# Reading a minibinder's interface with a carbonic anhydrase

The surface this binder covers combines a helix near the start of the target chain with a strand and loop near its end, and it mixes hydrophobic side chains with charged ones. The target is a carbonic anhydrase from a Planctomycetota bacterium, and the binder is a 94-residue miniprotein.

Target sequence: MLNSDTPQTFATAVNCMDGRVQTSVMVFAKARFGVDYVDMVTEAGAVANINEGVRRHVEISVQAHSSKGIVVAAHADCAGNPISDDEQKEQCREAARILKSDWPEMEVISIWEPLDGHLEILEY

Starting binder: NESFENLVLRLQEKFKVVVAKDEDGNYQLALQAEDKDGEIFYILLDYDKEEDELTLKRVKAKESSDEIVEKIAKKIKESKGIKSVNIINVEIVN

Folding the sequences together gives this model.
Amino acid sequence: MLNSDTPQTFATAVNCMDGRVQTSVMVFAKARFGVDYVDMVTEAGAVANINEGVRRHVEISVQAHSSKGIVVAAHADCAGNPISDDEQKEQCREAARILKSDWPEMEVISIWEPLDGHLEILEY
Amino acid sequence: NESFENLVLRLQEKFKVVVAKDEDGNYQLALQAEDKDGEIFYILLDYDKEEDELTLKRVKAKESSDEIVEKIAKKIKESKGIKSVNIINVEIVN
Repeated sequence: MLNSDTPQTFATAVNCMDGRVQTSVMVFAKARFGVDYVDMVTEAGAVANINEGVRRHVEISVQAHSSKGIVVAAHADCAGNPISDDEQKEQCREAARILKSDWPEMEVISIWEPLDGHLEILEY
Repeated sequence: NESFENLVLRLQEKFKVVVAKDEDGNYQLALQAEDKDGEIFYILLDYDKEEDELTLKRVKAKESSDEIVEKIAKKIKESKGIKSVNIINVEIVN
């Protein structure tokens, strides 16, 4: 068993505040980037609202925690935003393009959470 | 690594992608598959970016899954997007 002296590593997740997606997005980011922790940057309708606040928190994760990569996630069953799943996926792809433009050296991955136990990586 | 992401994009057309723990307790991307007897099993996608090597780890699988895993490995090798592909069996203790 390794002791706690090893350096701690981080990734960044940008997703909705909806509690149903937090665990799955965190676990995906851990698996994809091989990290100990994930900084969860949440916002209501995050994929449609990459605002200054979201960017400020991502910047802290990237700079202060040396984030290994960024995941941005959209999810199904958004009762307060009744647009089609395809439209939500496209919002997620656009959010990924915005984040990649802001941090061009970072790996940015967009994912879809249909809330049925699986996930989908989106091509953007 | 664009070749690994493109592989996952193609695989998710036929398989559900999930996240599962490997034999060391680390999270890995995995495919949920069904063997010829209709039983669900998982294939961990352990990709080594430095060596461009993919290891398919079968979890909770019977021999009835052999044909499916071999077909997946063959198709990955034929695409030539990844340098090498290995298959091993792993057991998760829990």

Every structure and binding effect described here is a computed prediction, and none is a measurement. Each trial makes one or two replacements in the current lead, the best design so far, and is compared with it. The first lead is the starting binder, which has no reliably modelled position on the target.

## Trial 1: K16->I

If you try K16->I in a binder loop, what do you expect for binding?

Prediction: A decline. A charged lysine gives way to a branched hydrocarbon, but neither version settles on the target, so no contacts are available to explain the difference.

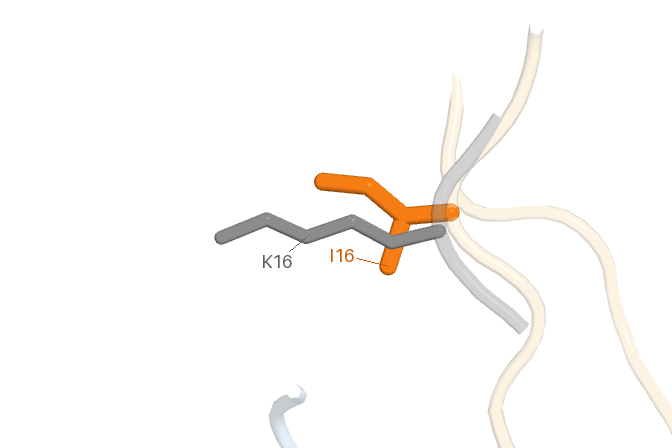
K16->I, with no target residue near enough to draw; close-ups show the old side chain in gray, the new one in orange and target residues in blue. Throughout, dashed lines are the polar contacts of just the one model drawn; only those that persist from model to model count as bonds in the text.

## Trial 2: Q12->K/I87->L

Would Q12->K/I87->L, in the binder's first helix and fifth strand, disrupt binding?

Prediction: Yes, binding suffers. One replacement adds a positive charge and the other moves a hydrophobic branch. The binder's placement stays uncertain, and the two effects cannot be separated.

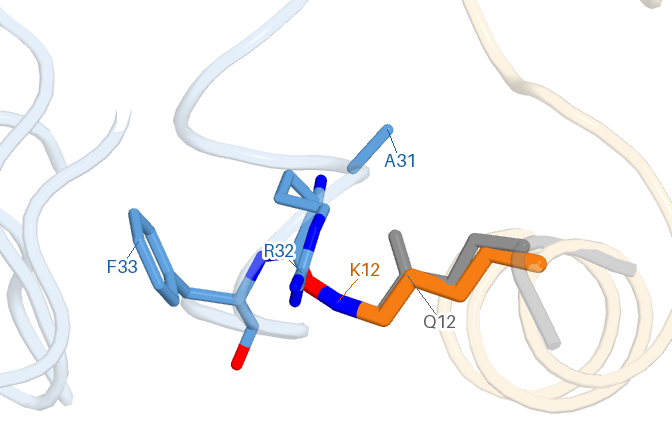
Q12->K with target A31, R32 and F33.

## Trial 3: L9->Y

Would you keep or drop L9->Y, in the binder's first helix?

Prediction: Drop it; binding weakens. Tyrosine is bulkier and more polar than leucine, but without a dependable model of either complex, the cause remains open.

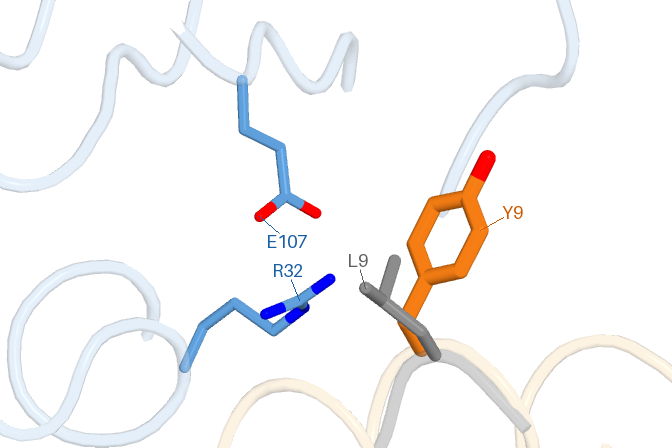
L9->Y with target R32 and E107.

## Trial 4: V18->I/Y27->F

Does V18->I/Y27->F, in the binder's first and second strands, outperform the current lead?

Prediction: No, it underperforms. Both replacements make the strands more hydrophobic, yet the binder still finds no definite position. The starting sequence remains the lead.

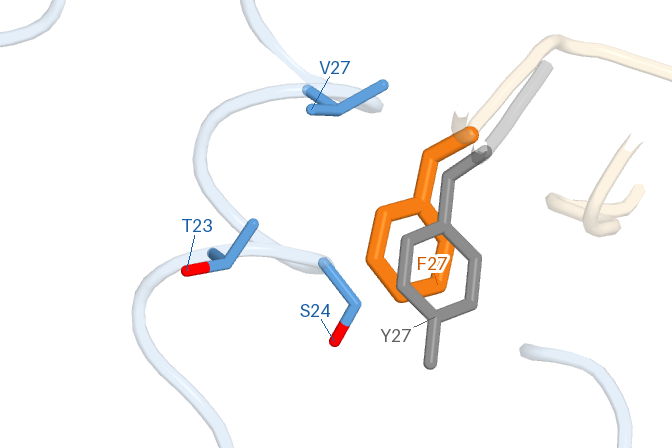
Y27->F with target T23, S24 and V27.

## Trial 5: K49->V

What outcome would you anticipate from K49->V, in a binder loop?

Prediction: A large improvement. The binder now takes a defined position, with its V49 resting against target G34. Glycine has no side chain, so a compact valine may fit close to the backbone there more comfortably than a long, charged lysine.

Other contacts can now be read too. The binder's first helix runs along target I121, and its E5 forms a salt bridge, a pairing of opposite charges, with target R32. K49->V is carried forward.

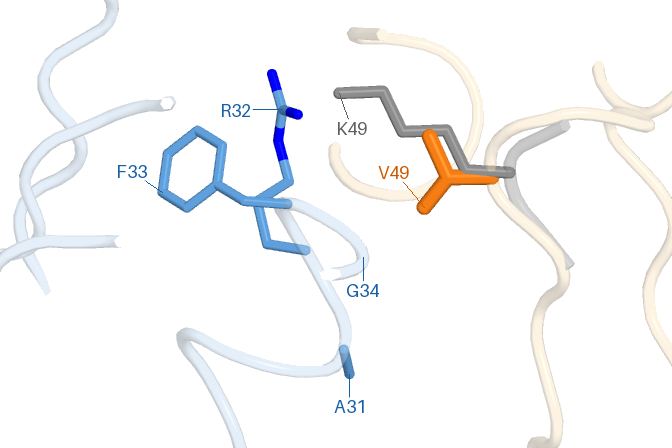
K49->V with target A31, R32, F33 and G34.

## Trial 6: E2->F/V8->I

Would E2->F/V8->I, in the binder's opening loop and first helix, disturb binding?

Prediction: Yes, binding is weakened. Binder E2 grazes target R32, whereas phenylalanine finds no lasting partner. At binder position 8, valine and isoleucine both lie against target I121. Losing an acid near the arginine could matter, as could extra bulk in the helix, and this pair cannot tell us which.

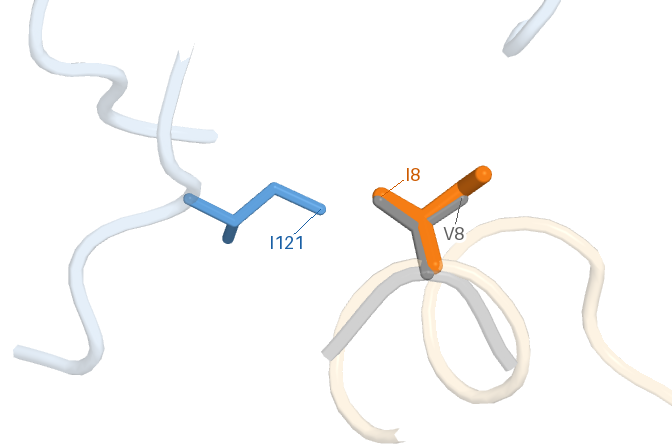
V8->I with target I121.

## Trial 7: Q12->Y

Is Q12->Y, in the binder's first helix, a variant to keep or to drop?

Prediction: Drop it; binding suffers badly. In the lead, binder Q12 lies against target E120 and hydrogen-bonds to the backbone of target I121. With tyrosine, the complex can no longer be modelled with confidence. A slender, flexible amide can reach a backbone group that a rigid ring probably cannot.

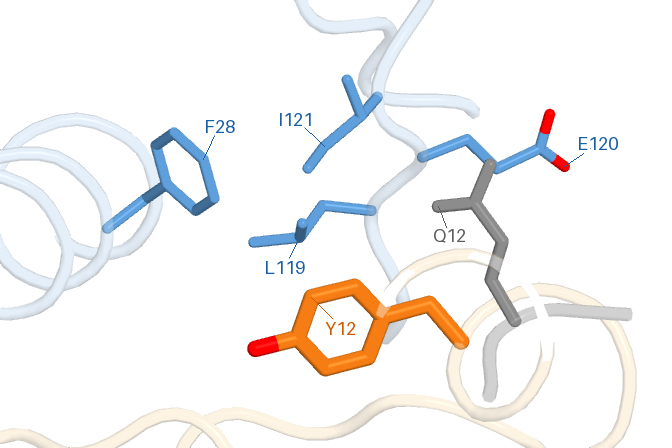
Q12->Y with target F28, L119, E120 and I121.

## Trial 8: L9->V

Is it correct to say that L9->V, in the same helix, outperforms the current lead?

Prediction: Incorrect; it falls far short. Binder L9 touches target I121 and E123, and with valine the binder loses its defined placement. Valine is also hydrophobic, but it is shorter and less suited to a helix, so it may fail to reach these partners or may unsettle the helix.

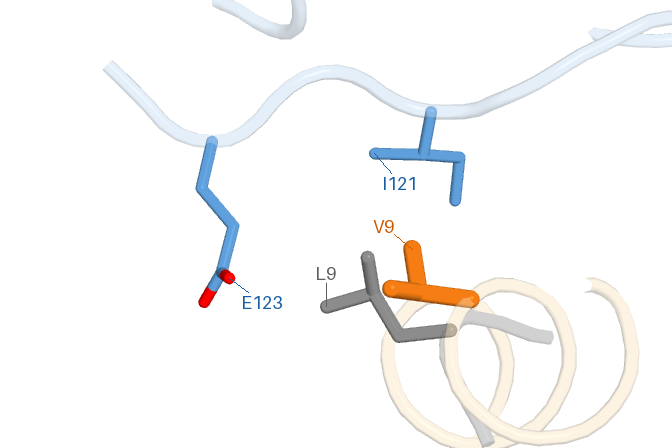
L9->V with target I121 and E123.

## Trial 9: E5->D

If you try E5->D in the binder's first helix, how should binding respond?

Prediction: It improves. Binder E5 pairs with target R32 and leans on target I109. The shorter aspartate keeps the salt bridge, gives up I109 and sits near the like charge of target E107.

The whole binder shifts as well. Its V19 moves from target S24 to F28, its Y27 leaves target T23 for V27 and K30, and its F4 loses target A31. The shorter link to R32 may encourage a better overall fit that outweighs the nearby repulsion. E5->D joins the lead.

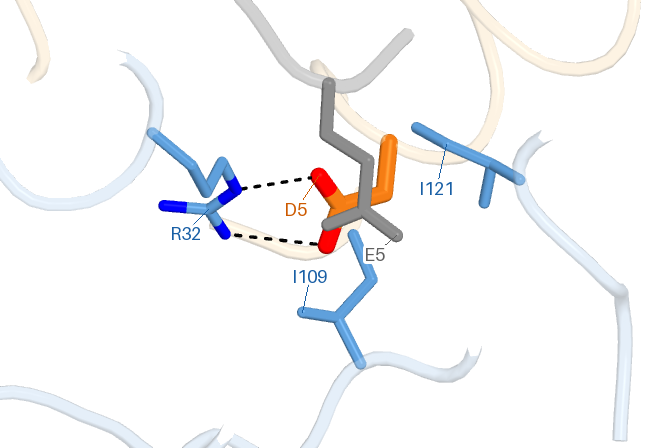
E5->D with target R32, I109 and I121.

## Trial 10: E2->R

Would E2->R, in the binder's opening loop, disrupt binding?

Prediction: No, binding looks undisturbed. Binder E2 now brushes target E107, while arginine brushes target R32, and binder Q12 loses its packing against target I121. Each version of position 2 only skims a like charge, which may be why the reversal matters so little. The lead keeps E2.

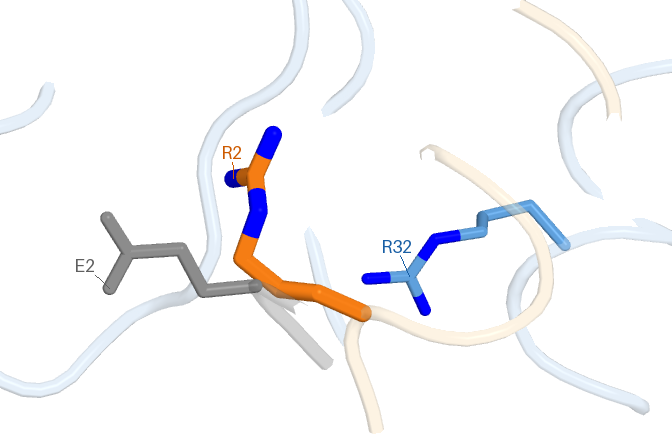
E2->R with target R32.

## Trial 11: D5->Y

Would you keep or drop D5->Y, in the binder's first helix?

Prediction: Drop it; binding declines. The binder adopts a different position, in which Y5 meets target S24, V27 and L119 and hydrogen-bonds to the L119 backbone. The salt bridge between binder D5 and target R32 is gone. The new contacts apparently do not make up for an arrangement held by an acid at this position.

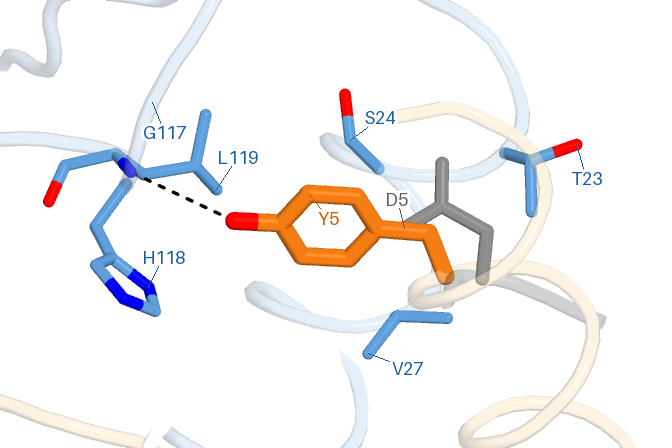
D5->Y with target T23, S24, V27, G117, H118 and L119.

## Trial 12: Q12->R/K16->G

Does Q12->R/K16->G, in the binder's first helix and the following loop, outperform the current lead?

Prediction: No, it underperforms by a wide margin. In the lead, binder Q12 contacts target E120 and I121, including the backbone hydrogen bond, and binder K16 rests on target H118. The variant has no trustworthy placement. Arginine may be too long to reproduce the hydrogen bond, while glycine removes a side chain and loosens the loop. Either could be responsible.

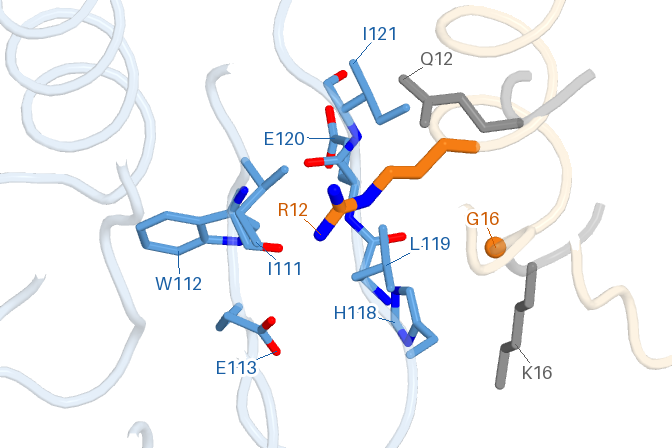
Q12->R/K16->G with target H118, L119, E120 and I121 among the residues drawn.

## Trial 13: E2->R/L7->V

What would you anticipate from E2->R/L7->V, in the binder's opening loop and first helix?

Prediction: A large improvement. Binder position 2 trades a glancing contact with target E107 for equally light ones with R32 and I109. Neither leucine nor valine at binder position 7 has a lasting target partner.

The binder shifts, so that its N1 backbone hydrogen-bonds to target R32 and its D5 nestles against the same arginine. Binder V19 returns from target F28 to S24, binder Y27 leaves target V27, and binder Q12 loses its packing against target I121.

Since E2->R alone is neutral in this same lead, the gain appears to need L7->V, either by itself or together with R2. The smaller side chain may alter how the helix sits within the binder. Both replacements are carried forward.

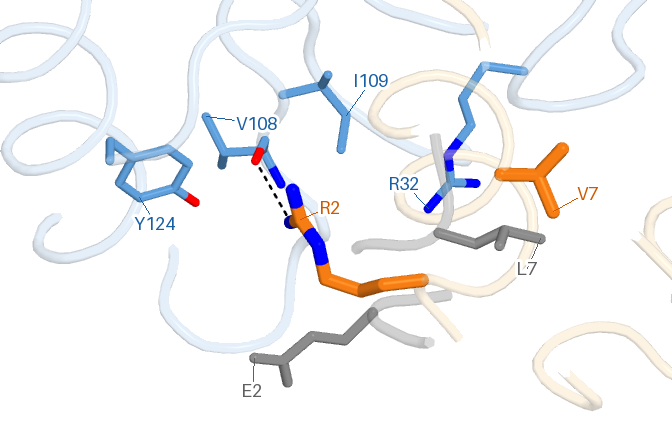
E2->R/L7->V with target R32, V108, I109 and Y124.

## Trial 14: N6->K

Would N6->K, in the binder's first helix, disrupt binding?

Prediction: Yes, binding is impaired. The replacement adds a positive charge, but neither side chain stays in touch with the target, so the contacts do not explain the decline.

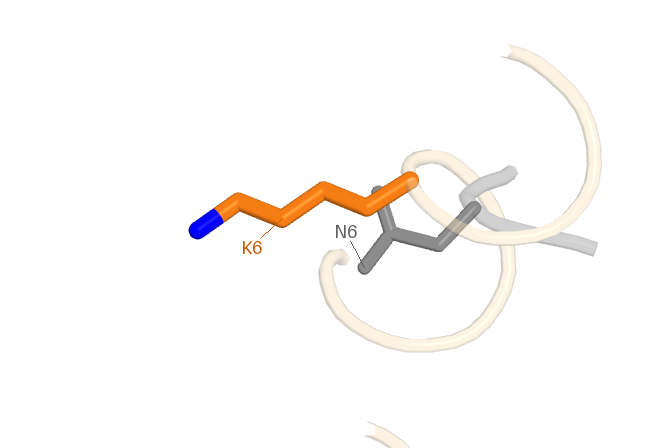
N6->K, with no target residue near enough to draw.

## Trial 15: Q28->R

Should Q28->R, in the binder's second strand, be kept or dropped?

Prediction: Drop it; binding suffers greatly. Binder Q28 only skims target V27, yet with arginine the binder's position becomes uncertain. A larger side chain may be hard to accommodate here, although so faint a contact is thin evidence.

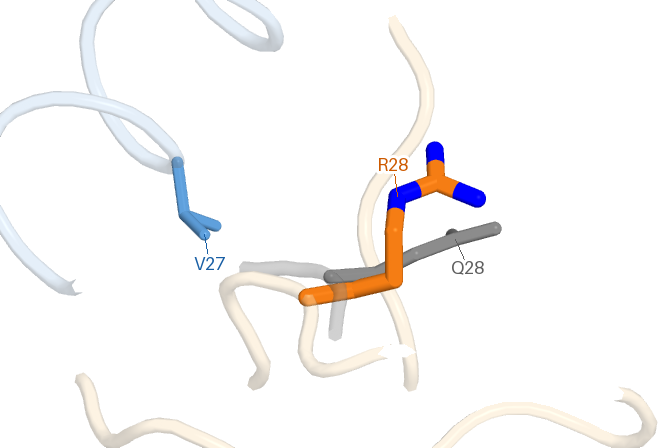
Q28->R with target V27.

## Trial 16: Q28->F

Is it correct to say that Q28->F, at the same strand position, outperforms the current lead?

Prediction: Incorrect; it does much worse. Phenylalanine skims target V27 just as glutamine does, and binder Y27 even gains contact with that valine. These contacts do not account for the loss. Since a charged and an aromatic replacement both fare badly, size or the binder's own structure may matter more than charge.

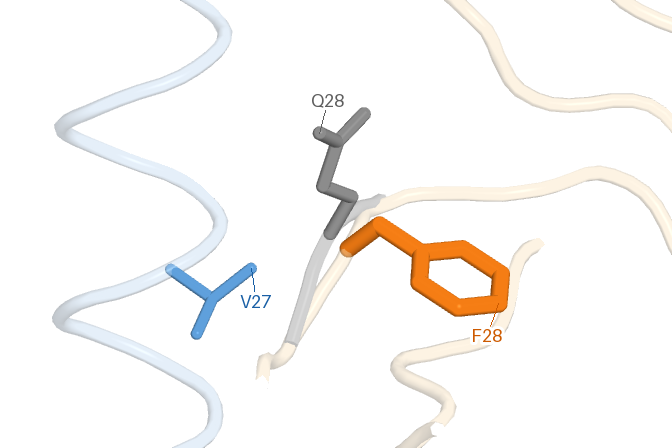
Q28->F with target V27.

## Trial 17: V8->L

If you try V8->L in the binder's first helix, what do you expect?

Prediction: A steep decline. Binder V8 sits against target I121. Leucine keeps that partner and also reaches target F28, while binder Q12 regains packing against I121. More contact need not mean a better fit, and the larger side chain may crowd the space between helix and target. That would be consistent with trial 6, although V8->I is not tested alone there.

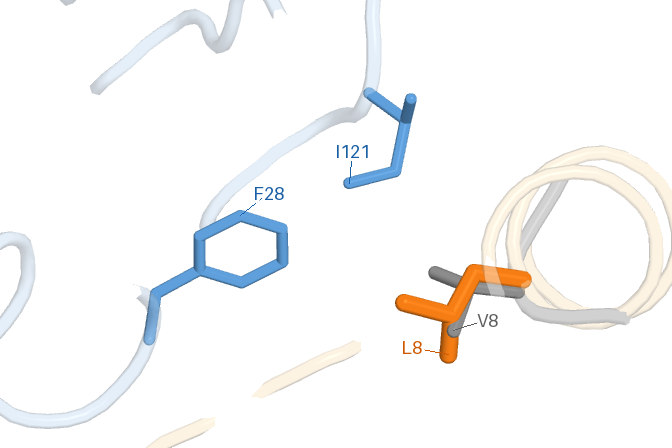
V8->L with target F28 and I121.

## Trial 18: L9->K/A30->G

Would L9->K/A30->G, in the binder's first helix and second strand, disturb binding?

Prediction: Yes, binding is weakened. Binder L9 touches target I121 and E123, whereas lysine retains only I121 and forms no salt bridge with the glutamate. Binder position 30 has no lasting target contact in either form, but glycine can destabilize a strand. The loss could come from either replacement.

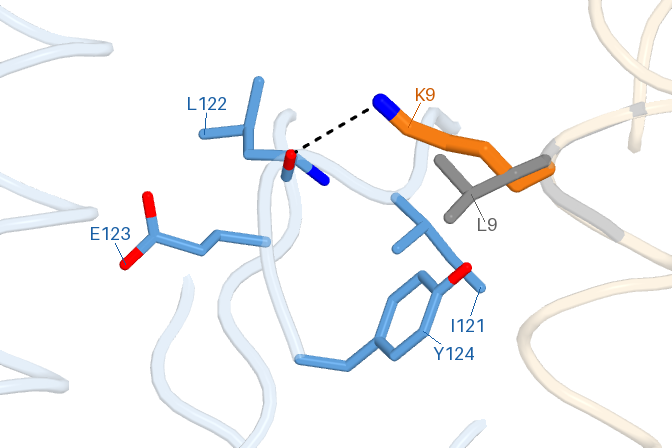
L9->K with target I121, L122, E123 and Y124.

## Trial 19: R2->L

Would you keep or drop R2->L, in the binder's opening loop?

Prediction: Drop it; binding falls sharply. Binder R2 lightly touches target R32 and I109, and leucine brushes only R32. That small difference hardly explains so large a loss. With glutamate and arginine on par earlier, and phenylalanine part of a losing pair, this loop position may prefer a polar side chain of either charge.

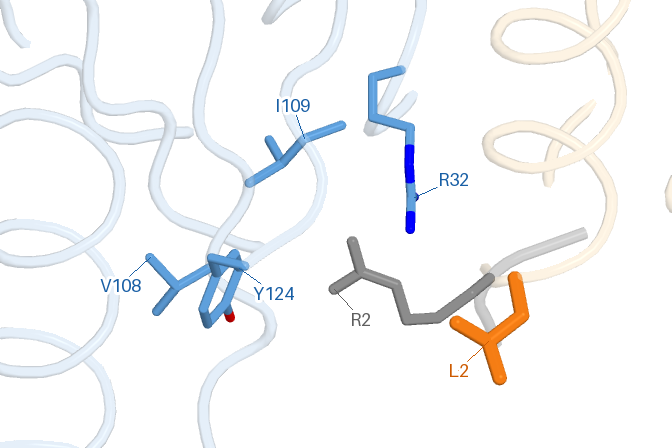
R2->L with target R32, V108, I109 and Y124.

## The resulting design

The best design overall comes from trial 13 and carries E2->R/E5->D/L7->V/K49->V. It is predicted to bind far better than the starting binder, and its interface is modelled with confidence.

Final binder: NRSFDNVVLRLQEKFKVVVAKDEDGNYQLALQAEDKDGEIFYILLDYDVEEDELTLKRVKAKESSDEIVEKIAKKIKESKGIKSVNIINVEIVN

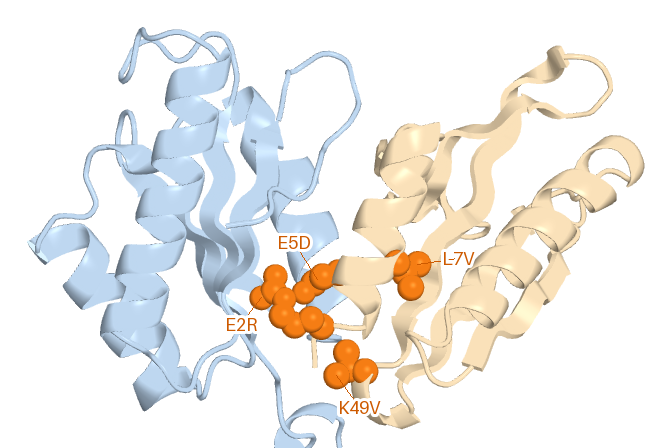
The whole final complex, with the target in pale blue, the binder in pale orange and the side chains that differ from the start as orange spheres.

## What this target wants from a binder

At target R32, the predictions favor a short acid at binder position 5. Aspartate does better than glutamate or tyrosine, and its salt bridge is flanked by binder F4 and the backbone of binder N1, which hydrogen-bonds to target R32 and E107.

Around target I121, they favor closely matched shapes: a small valine at binder position 8, a leucine at 9 that also reaches target E123, and a glutamine at 12 to hydrogen-bond with the target backbone. Next along the chain, binder K16 and V18 rest on target H118, and binder V17 pairs backbone to backbone with target L119.

Along the target helix, the modelled contact is largely hydrophobic. Binder V19 meets target S24 and V27, binder Y27 meets T23, and binder L29 meets F28 and A31, though none of these binder positions is tested alone. At the end of that helix, valine is strongly favored over lysine at binder position 49, which finishes against target F33.

Binder positions with little or no target contact matter too. The predictions favor R2 together with V7, and retaining N6 and Q28. They argue against extra bulk at binder positions 8 and 28, a shorter side chain at 9, an aromatic ring at 5 or 12, and leucine at 2.